Client: The target is a Streptomyces helicase associated domain protein, possibly just one domain of it: QAPPQPAGRAARQKRQLDHGLAAVEAFRAREGHLDIRQRDTVTLDGEEFKVGQWLNNLRKRWDTLPEDHLQAVTAAGLTPLAQPAHPTSP

The starting minibinder is: QSDEERLEELLRGMGEPGYNFFYAMSAALPILNRMARKKKLSPEAEARYISLFFRYFRRAKEEGPEREGEREAREFRRELEEILRAQ

Predicted structure:
Amino acid sequence: QAPPQPAGRAARQKRQLDHGLAAVEAFRAREGHLDIRQRDTVTLDGEEFKVGQWLNNLRKRWDTLPEDHLQAVTAAGLTPLAQPAHPTSP
Amino acid sequence: QSDEERLEELLRGMGEPGYNFFYAMSAALPILNRMARKKKLSPEAEARYISLFFRYFRRAKEEGPEREGEREAREFRRELEEILRAQ
């Protein structure tokens, strides 16, 4: 099986998820909403984080998320489908 | 159109033939999140609808899109309306 050990890999993957969720929360705090577009970024810990690209990638793998990851992203208010590109579009 | 009106419009279609339940759920969650941030929903109601969405996202993931969507959509609608009414 692939190194690192299964427990170490799972922990790293969860830390990576939690880092992205922190960026989502930073976006929410700044903007007051979660309509995150592909090019959106936030400052996280003094550095730029490309939260839009992160969310796009998360959505591509949504169907394969472990149950604990699915629970976390749902609790953060994220959805498997992107919102319309323009909230005011007909 | 207000968040409440958009939400009601999404819920009204649930259970109808040809209505994409998964899409409607995905559209409803941001509306509910906005309502919660505007303090139009209690913290208890927020926890309940998040738990409801998790259960149905998990169910959709495990069972696929060809599951009987009309009955499940009506049940989801009923549960969500109860959460909103009870707060």

Consultant: Every structure here, and every gain, loss or tie in binding, is a computational estimate rather than a measurement.

Client: The first mutant has Ser26→Tyr in the binder's second helix and Phe57→Ser in its third. Ser26 touches target Leu81, and Phe57 lies against target Thr74 and Pro80. Tell me if the pair compromises binding.

Consultant: Yes, predicted binding is compromised, and the mutant has no reliable placement on the target. Tyrosine may crowd its site, or serine may leave a gap where the ring was. The starting design remains the incumbent.

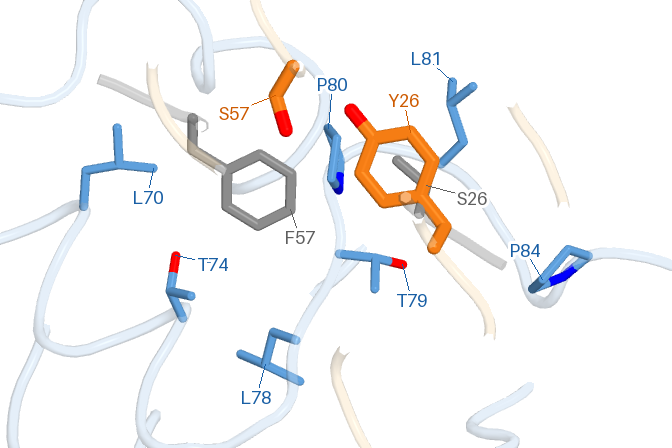
Ser26→Tyr and Phe57→Ser near target Thr74, Pro80 and Leu81, with old side chains gray, new ones orange and target residues blue. Each close-up shows one of several predicted models, with close polar atoms joined by dashes; the description keeps to bonds found in a majority of the models.

Client: Binder Arg34, in the second helix, has no consistent target contact. Does Arg34→Ile do anything to binding at all?

Consultant: Yes, it weakens predicted binding and leaves the docking uncertain. The contacts don't explain why. The arginine stays.

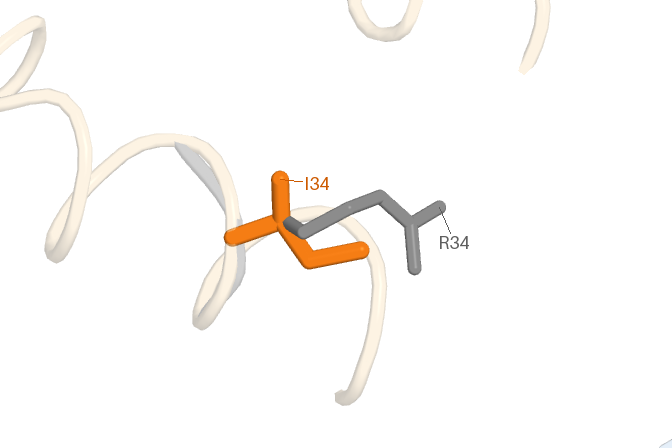
Arg34→Ile overlaid on the incumbent's pose, with no target residue near enough to draw.

Client: Binder Phe22, in the second helix, rests on target Pro80 and Leu81. Phe54, in the third, meets target Glu67, Leu70, Gln71 and Thr74. Should I expect Phe22→Glu with Phe54→Val to leave binding intact, or change it?

Consultant: Expect a change for the better, making this the incumbent. Glu22 only grazes target Leu81, while Val54 keeps the old contacts except Glu67. Binder Ser26 shifts to target Thr79, Leu29 to target Thr74, and Asn33 moves its hydrogen bond from the target's Gly77 backbone to Ala75's. A smaller residue at 54 may let the helices settle differently, but this mutant can't separate the two substitutions.

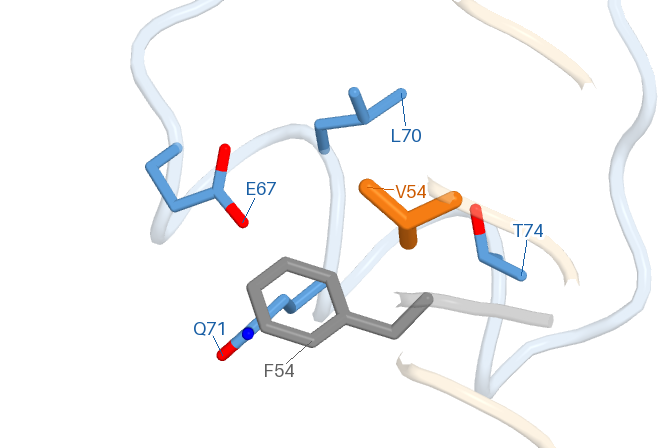
Phe54→Val beside target Glu67, Leu70, Gln71 and Thr74.

Client: Binder Tyr19 is in a loop, without a regular partner, and Leu29, in the second helix, touches target Thr74 and Gly77. Is Tyr19→Phe with Leu29→Ile an upgrade or a downgrade?

Consultant: A large predicted downgrade, with no trustworthy binding arrangement, so both are dropped. Isoleucine branches closer to the backbone and may not reach as leucine does, though losing the tyrosine hydroxyl could also matter.

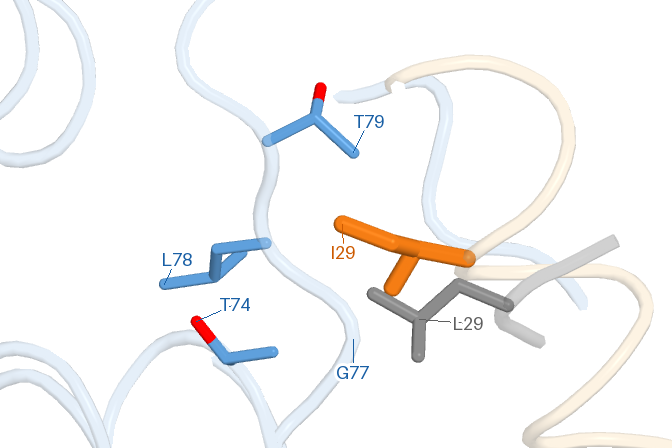
Leu29→Ile near target Thr74, Gly77 and Thr79.

Client: Binder Glu22 just brushes target Leu81. What's the binding verdict on Glu22→Phe?

Consultant: Favorable: stronger predicted binding, and a new incumbent. The ring again covers target Pro80 and Leu81, a nonpolar patch that probably suits it better than a charge, although binder Lys61 loses touch with target Asp63. This design differs from the start only by Phe54→Val, so that substitution is a predicted gain in its own right.

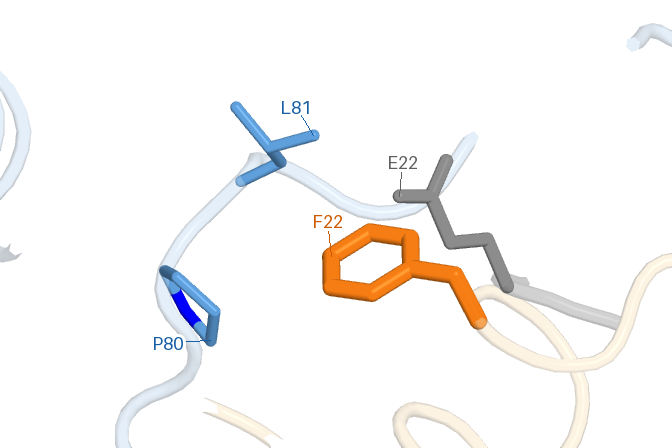
Glu22→Phe beside target Pro80 and Leu81.

Client: Binder Arg37, in the second helix, lies against target Arg28, putting two positive charges close together. Tell me if Arg37→Phe compromises binding.

Consultant: Yes, severely, in the prediction. Phe37 finds no lasting contact, so the incumbent stands. Arginines can stack despite their charges, and the long, flexible side chain may offer more than the repulsion costs.

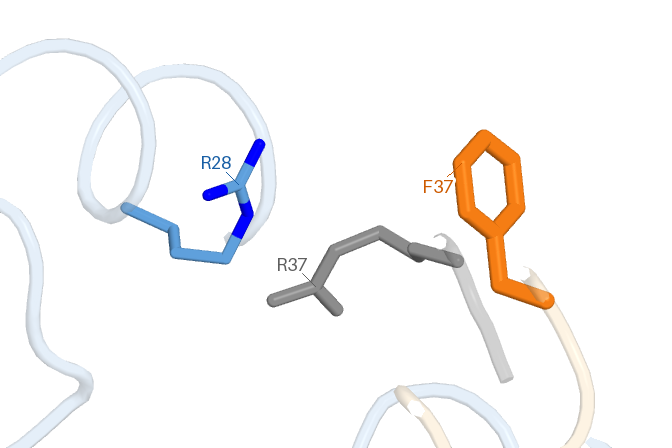
Arg37→Phe near target Arg28.

Client: Binder Arg58, in the third helix, forms a salt bridge with target Glu67. Does Arg58→Glu affect binding at all?

Consultant: Yes, it sharply weakens modelled binding. Glu58 touches target Leu70, but the bridge is gone, as is a contact between binder Ile50 and target Thr74. Turning an attraction into a repulsion is the likely cause. Arg58 is kept.

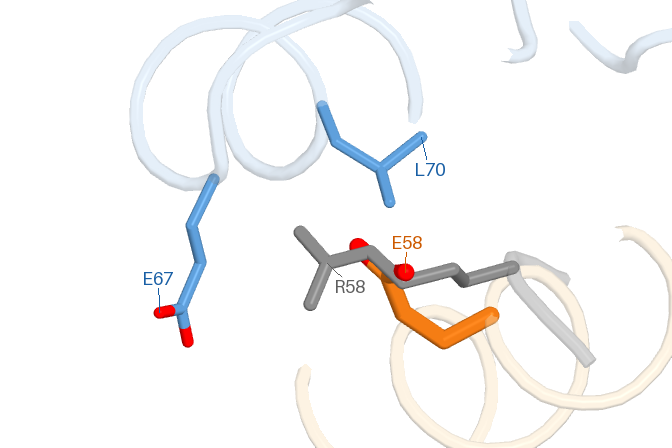
Arg58→Glu near target Glu67 and Leu70.

Client: In the binder's third helix, Ser51 hydrogen-bonds to target Gln71, while Lys61 now bonds to the target's Arg59 backbone and touches Pro80. Should I expect Ser51→Leu with Lys61→Asn to preserve binding, or change it?

Consultant: Expect a change for the worse, so neither is retained. Leu51 leans on target Gln71 without the hydrogen bond, and Asn61 touches and hydrogen-bonds to target Asp63. That new bond may not repay the lost ones, or the loss of lysine's reach and charge.

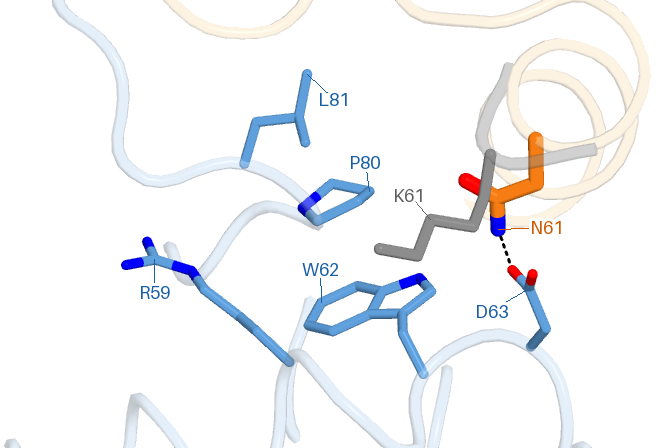
Lys61→Asn near target Arg59, Asp63 and Pro80.

Client: In the binder's second helix, Tyr23 rests on target Pro84, and Ser26 skims target Thr79 and Gln83. Is Tyr23→Ser with Ser26→Trp an upgrade or a downgrade?

Consultant: A steep predicted downgrade, and the incumbent holds. Ser23 hydrogen-bonds to the target's Ala85 backbone, and Trp26 spreads across target Thr79, Pro80, Leu81 and Pro84. However, binder Phe22 loses both Pro80 and Leu81. Tryptophan may be displacing a useful neighbor, though removing the tyrosine ring could hurt too.

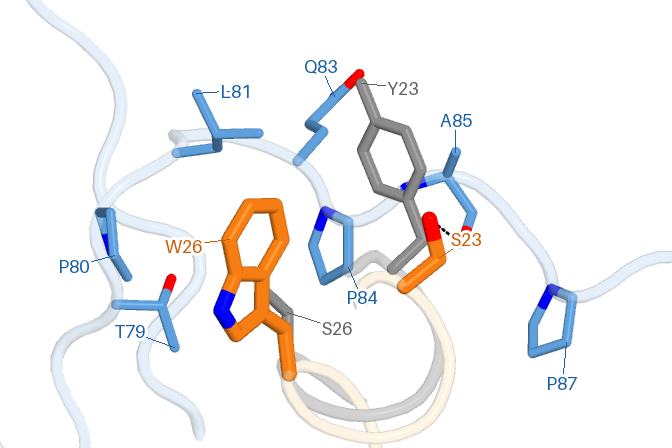
Tyr23→Ser and Ser26→Trp along target Thr79, Pro80, Leu81, Pro84 and Ala85.

Client: Binder Ser26 still only skims target Thr79 and Gln83, and Asn33, in the same helix, hydrogen-bonds to the target's Ala75 backbone. What's the verdict on Ser26→Ile with Asn33→Val?

Consultant: Favorable: predicted binding strengthens, and both enter the incumbent. Ile26 nestles against target Thr79, Leu81 and Gln83, while Val33 meets target Ala76 and Gly77. Binder Arg37 gains a salt bridge to target Glu25 and Lys61 regains target Asp63, though Phe22 slips off target Pro80. Modest nonpolar side chains plausibly fit this surface well, but the credit belongs to the pair.

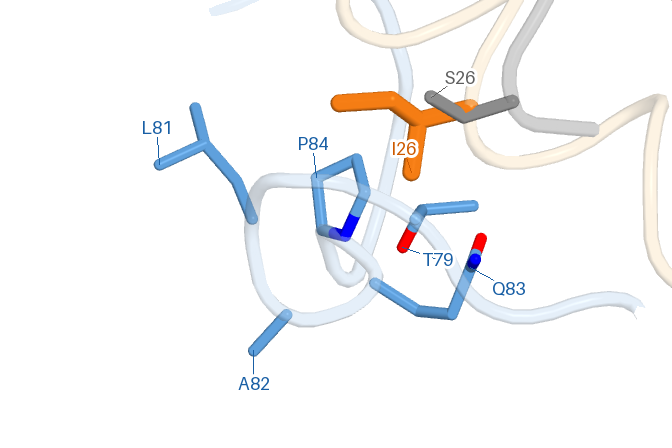
Ser26→Ile among target Thr79, Leu81 and Gln83.

Client: Binder Leu29 now contacts target Thr74, Gly77 and Thr79. Tell me if Leu29→Ala compromises binding.

Consultant: Yes, predicted binding falls a long way. Ala29 holds no stable contact, and the binder shifts. Its Asn20 and Tyr23 pick up contacts along the target's tail, but Ile26, Val54 and Phe57 lose target Gln83, Thr74 and Thr79, respectively. Leucine seems to be an anchor that positions both helices, and it stays.

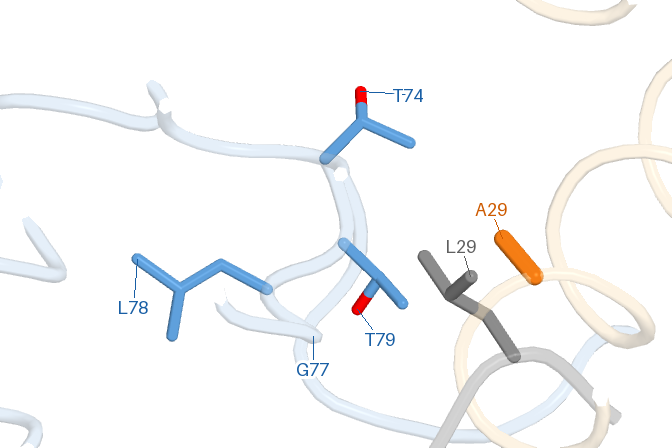
Leu29→Ala near target Thr74, Gly77 and Thr79.

Client: In the present incumbent, binder Arg34 lightly touches target Gly32. Does Arg34→Ile do anything to binding here?

Consultant: Yes, it strengthens predicted binding and is carried forward. Ile34 itself only brushes target Gly32 and His33, but binder Pro30 and Val33 both gain target Leu34, so the benefit may be indirect. The same substitution hurt the starting design, which suggests its value depends on the intervening changes, perhaps the neighboring Val33.

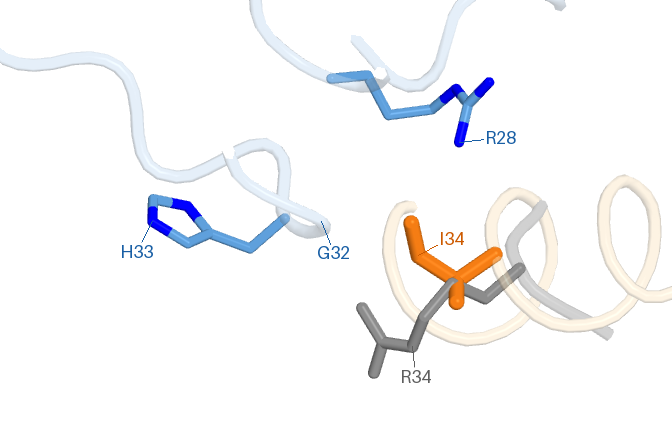
Arg34→Ile near target Arg28, Gly32 and His33.

Client: Binder Tyr19 still has no regular partner, and Phe53, in the third helix, grazes target Thr74. Should I expect Tyr19→Arg with Phe53→Gly to leave binding intact, or change it?

Consultant: Expect a change much for the worse, with no dependable docking. Both are discarded. Such sparse contacts don't account for it, but glycine tends to destabilize helices, and either ring might support the binder's own fold.

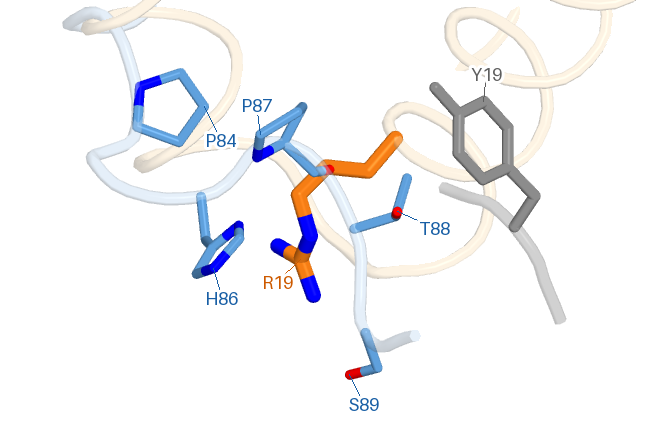
Tyr19→Arg overlaid on the incumbent's pose, near target Pro84, His86 and Pro87.

Client: Binder Arg37 now bridges to target Glu25 while still lying against target Arg28. Is Arg37→Glu an upgrade or a downgrade?

Consultant: A major predicted downgrade, and the binder's position becomes unclear. Glutamate might attract target Arg28, but it would give up the bridge and face Glu25 with a like charge. Since phenylalanine also fared badly, arginine's combination of length and charge seems important. It stays.

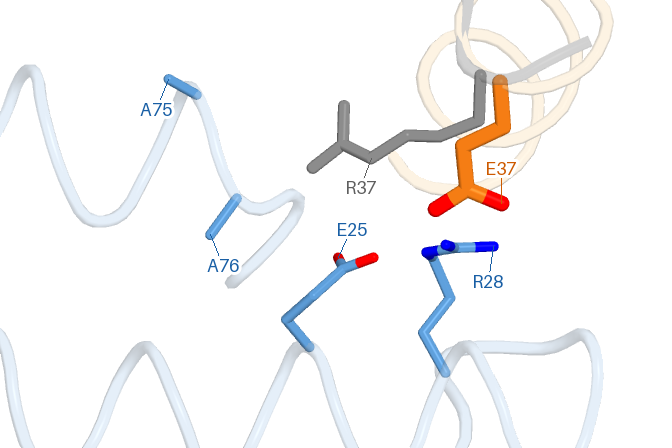
Arg37→Glu overlaid on the incumbent's pose, near target Glu25 and Arg28.

Client: Binder Ile26 touches target Thr79, Leu81 and Gln83, and Phe57 touches target Trp62, Thr74, Thr79 and Pro80. What's the verdict on Ile26→Leu with Phe57→Tyr?

Consultant: Indifferent: no real change in predicted binding, so the incumbent is kept. Leu26 trades target Gln83 for Pro80, and Tyr57 retains only target Thr74 and Pro80. Both substitutions roughly preserve size and character, which may explain the tie, though opposing effects could be cancelling.

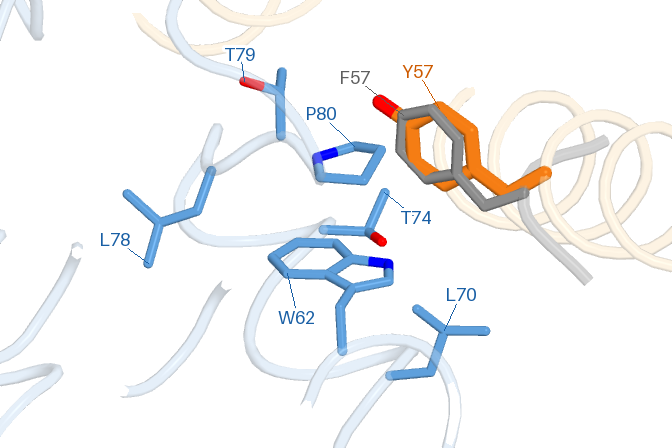
Phe57→Tyr near target Trp62, Thr74, Thr79 and Pro80.

Client: Binder Ala24, in the second helix, makes no sustained target contact, and Phe53 still just grazes target Thr74. Tell me if Ala24→Ser with Phe53→Pro compromises binding.

Consultant: Yes, predicted binding suffers greatly, with no convincing placement, and neither is adopted. Proline interrupts a helix's backbone hydrogen bonding, so I suspect damage to the fold. Both mutants lacking Phe53 fare very poorly, although each carries another substitution.

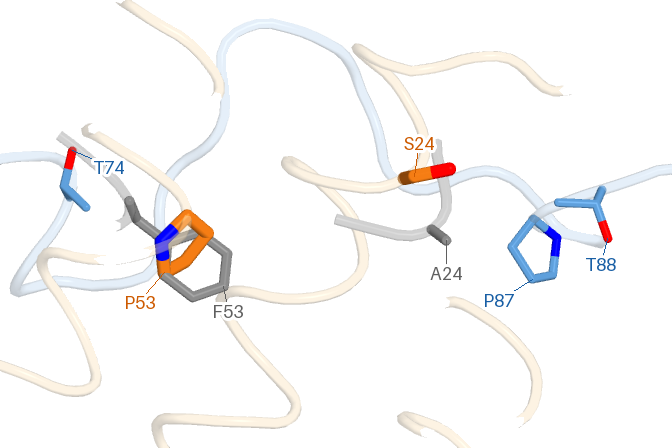
Ala24→Ser and Phe53→Pro overlaid on the incumbent's pose, with target Thr74, Pro87 and Thr88.

Client: In the binder's third helix, Ile50 rests on target Ala75, and Phe57 has its contacts with target Trp62, Thr74, Thr79 and Pro80. Does Ile50→Leu with Phe57→His do anything to binding?

Consultant: Yes, it weakens computed binding, so the incumbent stands. Leu50 adds target Thr74, binder Ile34 presses on target His33, and binder Arg58 hydrogen-bonds to the target's Leu65 backbone. But His57 loses target Trp62 and Thr79. Tyrosine lost those too in a mutant that tied, so histidine's smaller, more polar ring may be the problem, or Leu50 may be.

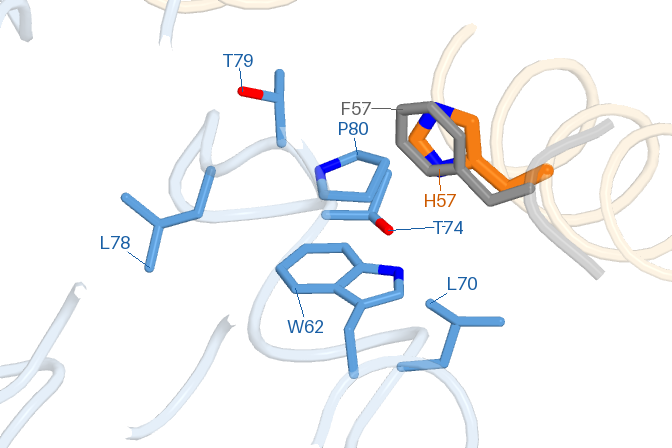
Phe57→His near target Trp62, Thr74, Thr79 and Pro80.

Client: Binder Asn20 sits in a loop without a consistent contact, and Pro30, in the second helix, touches target Leu34 and Gln83. Should I expect Asn20→Ile with Pro30→Ser to preserve binding, or change it?

Consultant: Expect a large change for the worse, with the docking left unresolved. Both are rejected. Proline may supply a compact nonpolar contact and shape its helix, though the loop substitution could equally be responsible.

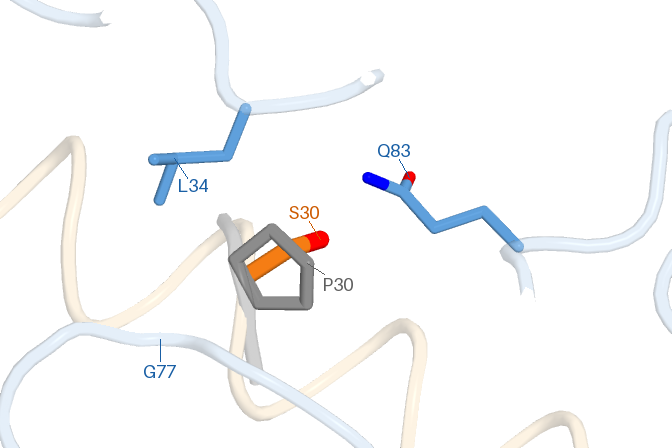
Pro30→Ser overlaid on the incumbent's pose, near target Leu34, Gly77 and Gln83.

Client: Binder Lys61 lies against target Asp63. Is Lys61→Ser an upgrade or a downgrade?

Consultant: A heavy predicted downgrade, without a credible bound arrangement, so lysine stays. Serine probably lacks the reach and positive charge that suit this acidic spot, which would also fit the decline of the Asn61 mutant.

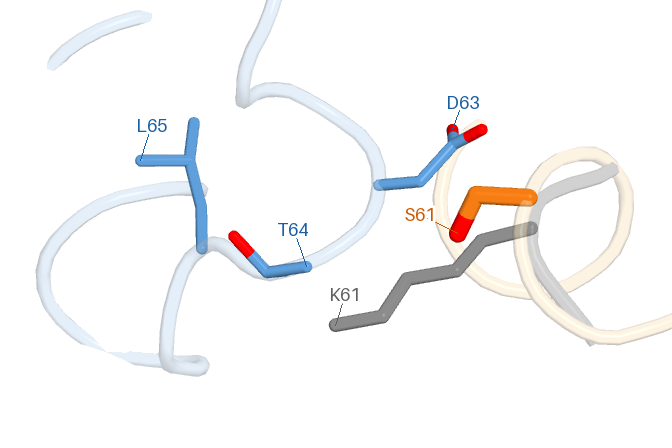
Lys61→Ser overlaid on the incumbent's pose, near target Asp63, Thr64 and Leu65.

Client: Which design is best overall?

Consultant: The incumbent carrying Ser26→Ile, Asn33→Val, Arg34→Ile and Phe54→Val. Its predicted binding is far better than the starting design's, and its interface is modelled with confidence: QSDEERLEELLRGMGEPGYNFFYAMIAALPILVIMARKKKLSPEAEARYISLFVRYFRRAKEEGPEREGEREAREFRRELEEILRAQ

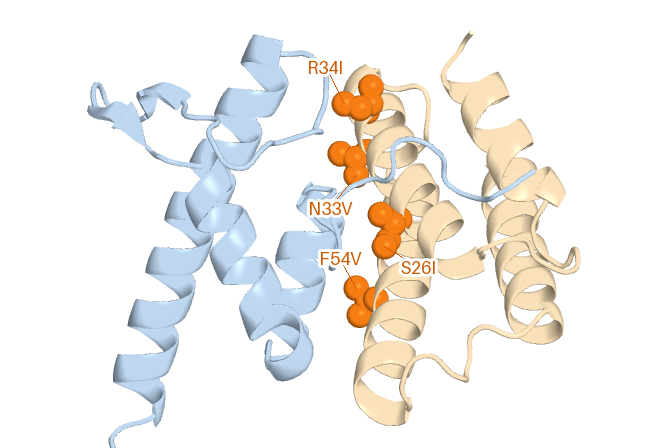
The final complex, with the target pale blue, the binder pale orange and side chains that differ from the start as orange spheres.

Client: What does this target want from a binder?

Consultant: The predictions favor a largely nonpolar face on two helices, flanked by long, positive side chains. In the binder's second helix, Leu29 appears central, covering target Thr74, Gly77 and Thr79. Phe22 and Tyr23 lay rings along target Pro80, Leu81 and Pro84. Position 26 seems to suit a medium aliphatic residue such as isoleucine or leucine. Compact Pro30 and Val33 meet target Leu34, and Ile34 helps only in the later setting.

In the third helix, the predictions favor valine over phenylalanine at 54, against target Leu70, Gln71 and Thr74. Ile50 covers target Ala75, and 57 appears to want phenylalanine or perhaps tyrosine over target Thr74 and Pro80. Around the edges, they favor binder Arg37 by target Glu25, Arg58 by target Glu67 and Lys61 by target Asp63.

They argue against removing or reversing those positive charges, shortening Leu29, or putting glutamate at 22. With less certainty, because the substitutions came in pairs, they also disfavor bulky rings at 26, small polar residues at 30 or 57, and glycine or proline at 53.